# Tuning an antibody against a charged face of Hfq

How do you grip a surface crowded with charges of both signs? Lysines and carboxylates are comfortable in water, so a binder that covers them has to offer replacement partners. That is the problem on this face of the RNA-binding protein Hfq from Polycladospora coralii, and the binder here is an antibody Fv. All structures and binding changes are computed predictions, with no measurement to confirm them.

Target: MAKKQLNIQEAFLSELKNKSIPCTMFLTNGFQYKGKVIGFDTYSVMLEADGKQQVVFKHVISTIVPSKKIDTRQYTG

Starting Fv: VH: EVQLQQSGAELVKPGASVKLSCTASGFTDIYQAMHWVKQRPEQGLEWIGRISLVNDKTRYDPKFQGKATITADTSSNSAYLQVSSLTSEDTAVYYCAHGSLVSNSMDYWGQGTSVTVSS VL: DIQMTQTTSSLSASLGDRVTISCRASQDVDDYLNWYQQKPDGTVKLLIFYADSLESGVPSRFSGSGSGTDYSLTISNLEQEDVATYFCQQSRYLPLTFGGGTKLEIK

Numbering is sequential along each chain. H: and L: mark the heavy and light chains, and unprefixed residues belong to Hfq.

## Around Glu15 and Lys19

Trial 1 is H:S100I + H:N104T + L:Y50D. H:Ser100 and L:Tyr50 hydrogen-bond to Glu15, the tyrosine also rests against Ile21 and Lys68, and H:Asn104 grazes Gln74. The result is a large predicted loss, with no reliable docking. Taking two donors from Glu15 and putting an acid nearby is a plausible cause.

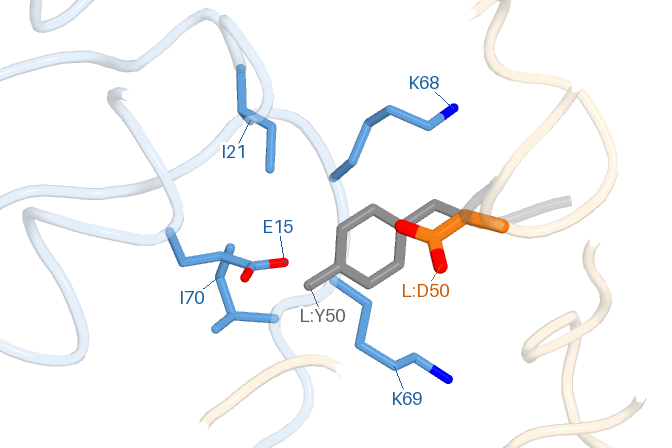
L:Y50D near Glu15, Ile21 and Lys68, with the old side chain gray, the new one orange and target residues blue. Here and below, any dashes link polar atoms that lie close in one sampled model; the text goes by what most predictions agree on, which may be fewer bonds.

Trial 2, H:S100N + H:S105R + H:D107N, changes a hydrogen-bond partner of Glu15 and, at H:Ser105 and H:Asp107, two partners of Lys19. It ranks far worse, and the model cannot place it confidently. Lys19 probably suffers from losing its salt bridge while gaining a positive neighbor.

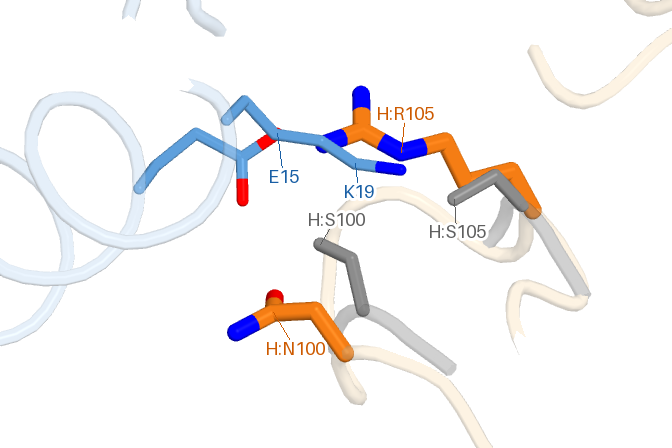
H:S100N and H:S105R by Glu15 and Lys19, overlaid on the earlier pose.

## The light-chain edge and Tyr31's patch

Trial 3 is L:Y32K + L:F49L + L:S53Y. L:Tyr32 hydrogen-bonds to the backbone of Lys69 and Asp71, L:Phe49 leans on Lys19, and L:Ser53 brushes Lys68. The variant is predicted to bind worse. L:Leu49 still meets Lys19, and L:Tyr53 adds packing on Ile21, Pro22 and Lys68 plus a bond to Ser67. But L:Lys32 keeps only the Lys69 bond and L:Arg92 loses its Asp71 salt bridge, which may outweigh the additions.

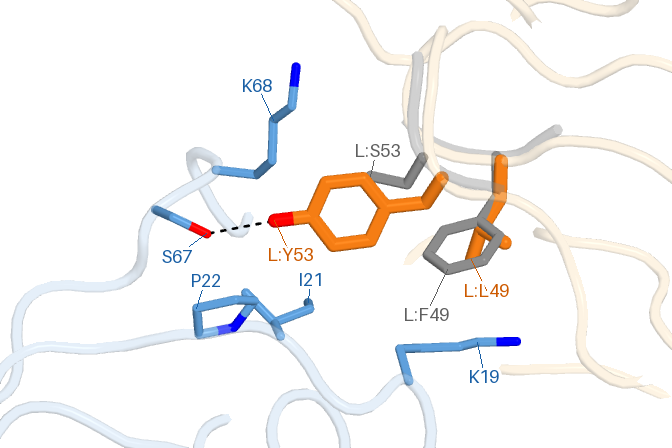
L:S53Y and L:F49L with Lys19, Ile21, Pro22, Ser67 and Lys68.

Trial 4 combines H:Y31M + H:S103D + L:S91V. H:Tyr31 lies over Glu10, Ala11 and Ser14 and bonds to Glu10, H:Ser103 bonds to Glu15, and L:Ser91's backbone to Gln74. By the model it is far less likely to bind, and its placement is uncertain. Methionine lacks the ring and hydroxyl, and aspartate would likely repel Glu15.

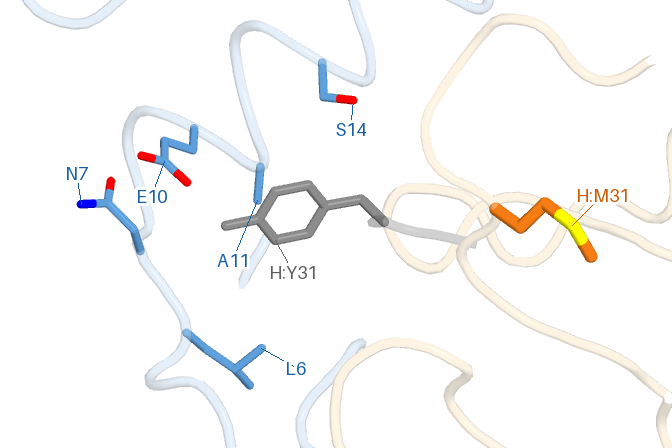
H:Y31M by Glu10, Ala11 and Ser14, overlaid on the earlier pose.

## The two ends of the target chain

In trial 5, H:L101W + L:D30E + L:F49Y, the original residues pack against Tyr75, pair with Lys69 and lean on Lys19, respectively. A large predicted loss follows, without a dependable pose. The light-chain swaps are conservative, so tryptophan's bulk is a suspect, though unproven.

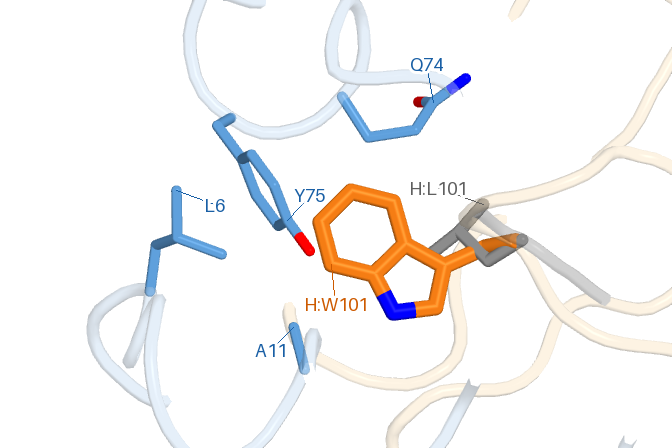
H:L101W near Leu6, Ala11, Gln74 and Tyr75.

Trial 6 is H:I30Y + H:R50Q + L:S91D. H:Ile30 rests on Lys4, H:Arg50 skims Gln74, Tyr75 and Gly77, and L:Ser91 has its backbone bond to Gln74. It ranks much worse and finds no convincing fit. The modest original contacts don't explain why.

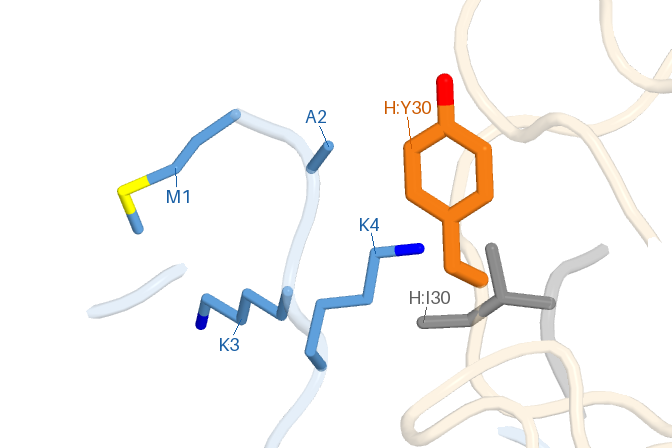
H:I30Y beside Met1 through Lys4.

Trial 7 brings H:L101K + L:F49Y + L:R92K. Besides the Tyr75 and Lys19 packing, this involves L:Arg92, which pairs with Asp71 and bonds to Gln74 through its backbone. It is predicted to bind far worse, with the complex unresolved. Lysine may be a poor substitute for leucine's greasy contact.

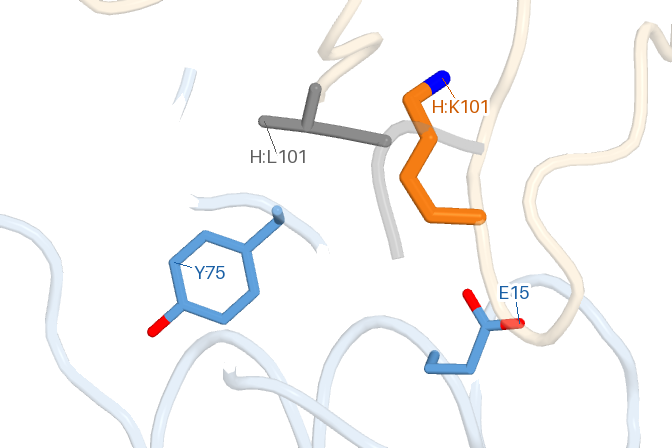
H:L101K by Glu15 and Tyr75, overlaid on the earlier pose.

Trial 8 is H:F27T + H:K57D + L:R92Y. H:Phe27 has no lasting contact, H:Lys57 grazes Thr76 and Gly77, and L:Arg92 holds Asp71 and Gln74. This is a predicted gain, and all three swaps enter the running best. L:Tyr92 gives up the salt bridge but lies against Arg73 and bonds to it through its own backbone. H:Asp57 just reaches Lys3, while H:Thr27 makes no steady contact. Nearby, H:Ile30 shifts from Lys4 to Ser14 and Asn18, where H:Asp29 loses its hydrogen bonds. Less positive charge facing a lysine-rich site may help, but no swap is isolated.

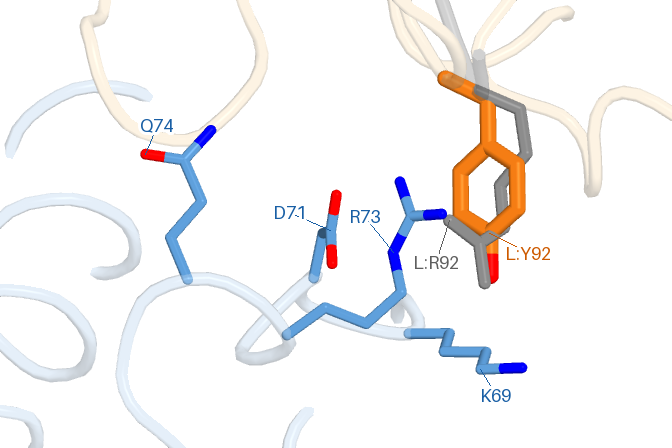
L:R92Y with Lys69, Asp71, Arg73 and Gln74.

## Along the Glu10 to Lys19 helix

Trial 9, H:V102Y + H:D107W + L:F49Y, replaces the valine sitting on Ala11 and Glu15, the aspartate paired with Lys19, and the ring beside that lysine. It ranks far below the running best, with no trustworthy arrangement. Crowding at the helix and the missing salt bridge could both contribute.

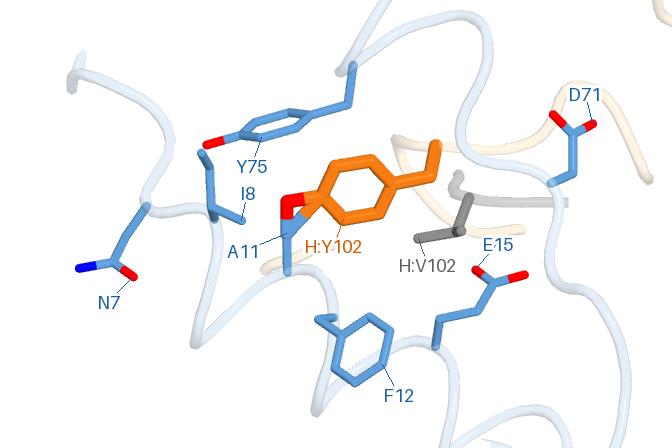
H:V102Y near Ala11, Phe12, Glu15 and Tyr75.

Trial 10 is H:I30T + H:V102F + L:Y92K. H:Ile30 now touches Ser14, Asn18 and Phe40, H:Val102 sits on Ala11 and Glu15, and L:Tyr92 on Arg73. The predicted loss is large and the docking unsettled. Again a ring may crowd the valine's spot, and lysine would bring like charge toward Arg73.

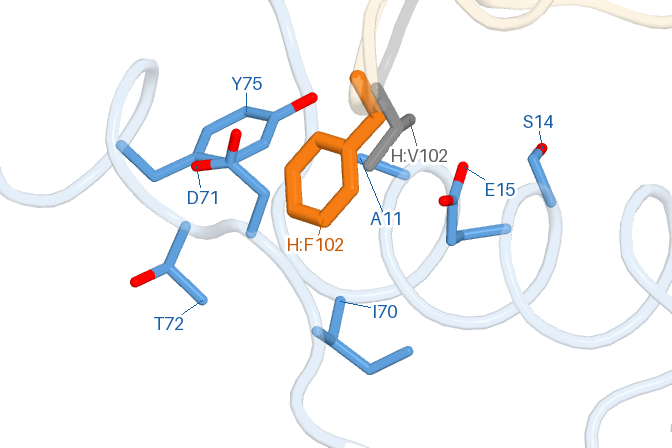
H:V102F near Ala11, Ser14, Glu15 and Tyr75.

Trial 11 makes H:D29T + H:S105V + L:D52E, at residues that respectively pair with Lys17, hydrogen-bond to Lys19 and pair with Lys68. The model finds it much less likely to bind and cannot settle on a pose. Threonine cannot form a salt bridge, nor valine a side-chain hydrogen bond, so two lysines presumably lose partners.

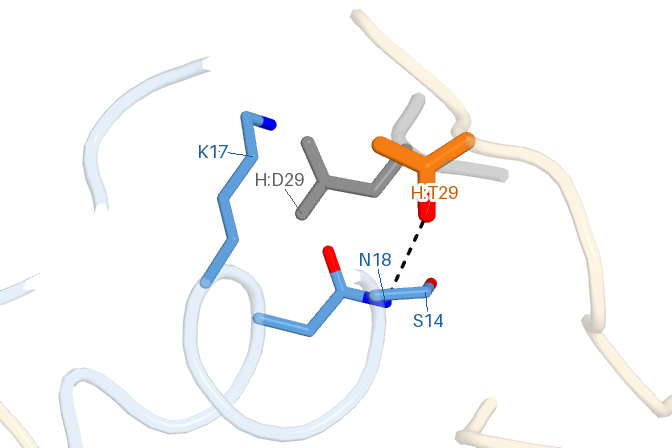
H:D29T with Ser14, Lys17 and Asn18.

## The Lys69 to Gln74 loop

Trial 12 is H:D57K + L:Y32F + L:F49Y. H:Asp57 grazes Lys3, L:Tyr32 bonds to the Lys69 and Asp71 backbone, and L:Phe49 leans on Lys19. It is predicted to bind much worse. L:Phe32 packs against the loop but loses those bonds, and H:Lys57 has no stable contact. New links from L:Tyr49 to the Lys19 backbone, H:Asp56 to Lys3 and L:Ser53 to Lys68 don't compensate. The missing hydroxyl is a likely factor, as is the charge reversal.

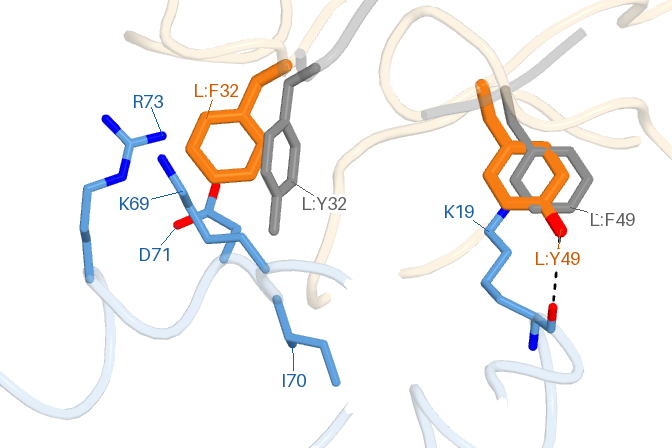
L:Y32F and L:F49Y with Lys19, Lys69, Asp71 and Arg73.

Trial 13 is H:I30T + H:R50K + L:Y92W. H:Ile30 touches Ser14, Asn18 and Phe40, H:Arg50 skims Gln74, and L:Tyr92 lies on Arg73. It ranks better, and all three swaps are carried forward. H:Thr30 hydrogen-bonds to Ser14 and keeps its backbone bond to Asn18, while H:Lys50 stays marginal. L:Trp92 spreads over Lys69, Asp71 and Arg73, retaining the backbone bond. A broad ring plausibly suits the aliphatic stems of these side chains, though the credit can't be divided. Since H:I30T also appears in trial 10, its companions probably caused that loss.

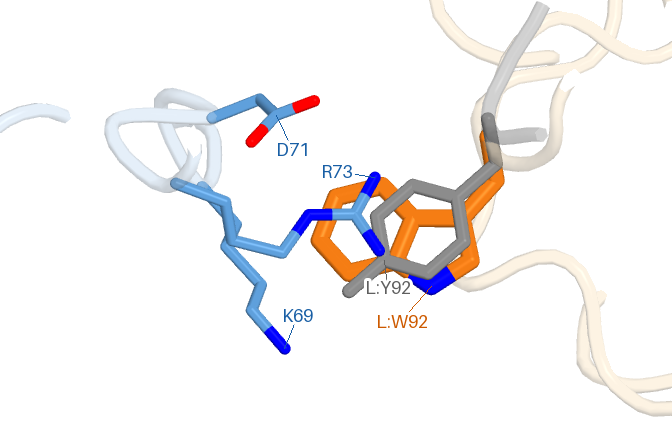
L:Y92W with Lys69, Asp71 and Arg73.

## Heavy-chain loops and L:Tyr32

Trial 14 tries H:K50T + H:V102Y + H:S105Q, changing a faint Gln74 contact, the packing on Ala11 and Glu15, and a bond to Lys19. The outcome is a large predicted loss with no credible pose. Every aromatic tried at H:102 accompanies such a result, which suggests limited room.

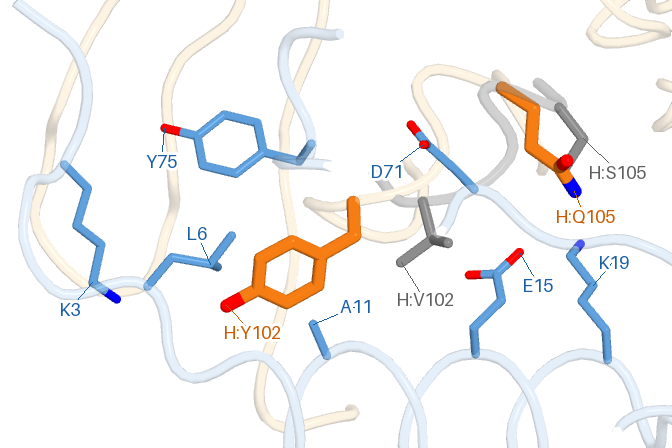
H:V102Y and H:S105Q near Ala11, Glu15 and Lys19.

Trial 15 is H:L101A + L:Y32R + L:S53N. H:Leu101 by now only brushes Gln74 and Tyr75, L:Tyr32 grips Lys69 and Asp71, and L:Ser53 skims Lys68. It ranks far worse. The alanine and asparagine remain peripheral, while L:Arg32 merely rests on Lys69, its backbone partners lost. That seems the likeliest cause, although the H:Asp57 salt bridge to Lys3 and the H:Asn55 bond to Lys4 also disappear.

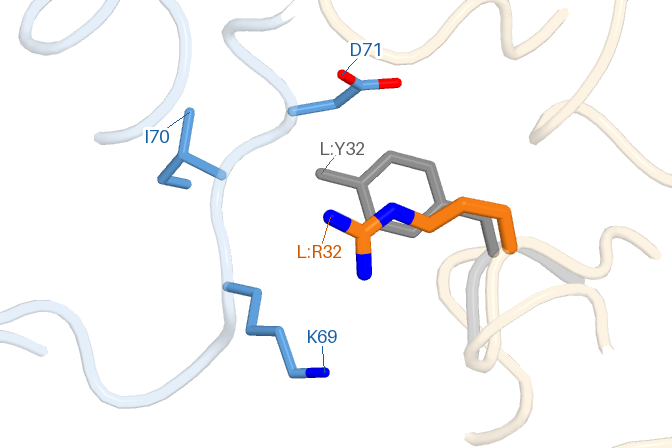
L:Y32R with Lys69, Ile70 and Asp71.

Trial 16 is H:V54Q + H:N55W + L:Y32E. H:Val54 covers Leu6, H:Asn55 bonds to the Lys4 backbone, and L:Tyr32 holds the Lys69 and Asp71 backbone. Predicted binding is far worse, and no clear complex emerges. Each swap plausibly spoils a match: polar against Leu6, bulky at Lys4, acidic beside Asp71.

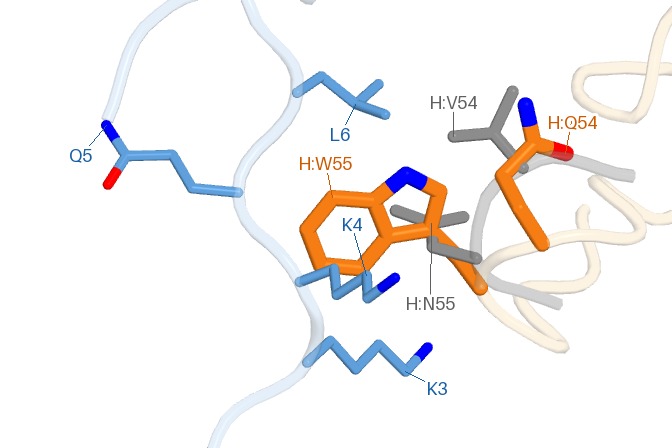
H:V54Q and H:N55W by Lys3 through Leu6, overlaid on the earlier pose.

## The whole interface

The overall best comes from trial 13 and carries H:F27T + H:I30T + H:R50K + H:K57D + L:R92W. It is predicted to bind far better than the start, with a confidently modelled interface.

Final Fv: VH: EVQLQQSGAELVKPGASVKLSCTASGTTDTYQAMHWVKQRPEQGLEWIGKISLVNDDTRYDPKFQGKATITADTSSNSAYLQVSSLTSEDTAVYYCAHGSLVSNSMDYWGQGTSVTVSS VL: DIQMTQTTSSLSASLGDRVTISCRASQDVDDYLNWYQQKPDGTVKLLIFYADSLESGVPSRFSGSGSGTDYSLTISNLEQEDVATYFCQQSWYLPLTFGGGTKLEIK

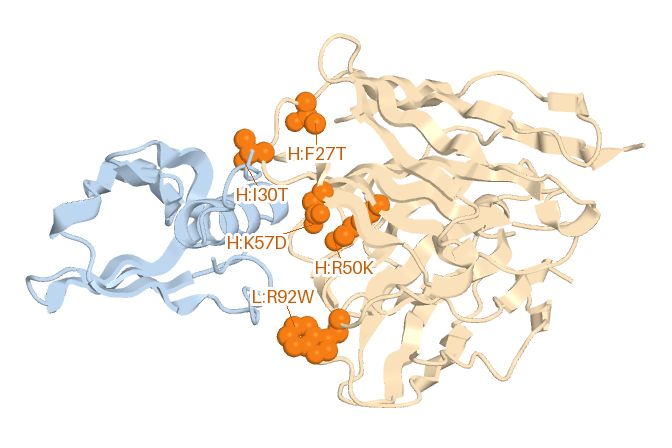
The final complex, with Hfq pale blue, the Fv pale orange and changed side chains as orange spheres.

Because the swaps come in groups, the lessons for single positions are inferences. The predictions favor acids facing the target's lysines: H:Asp57 for Lys3, H:Asp29 for Lys17, H:Asp107 for Lys19, L:Asp52 for Lys68 and L:Asp30 for Lys69. They favor hydroxyls along the helix, with H:Ser100, H:Ser103 and L:Tyr50 on Glu15, H:Ser105 on Lys19 and H:Thr30 on Ser14.

Packing comes from compact valines at H:54 and H:102 and rings at H:31, L:49 and L:92, where tryptophan covers the Lys69 to Arg73 loop. L:32 appears to need tyrosine, which both packs on that loop and bonds to its backbone.

The predictions argue against replacing that tyrosine, putting aromatics at H:102, bringing acids near Glu15 or stripping the lysines of their partners.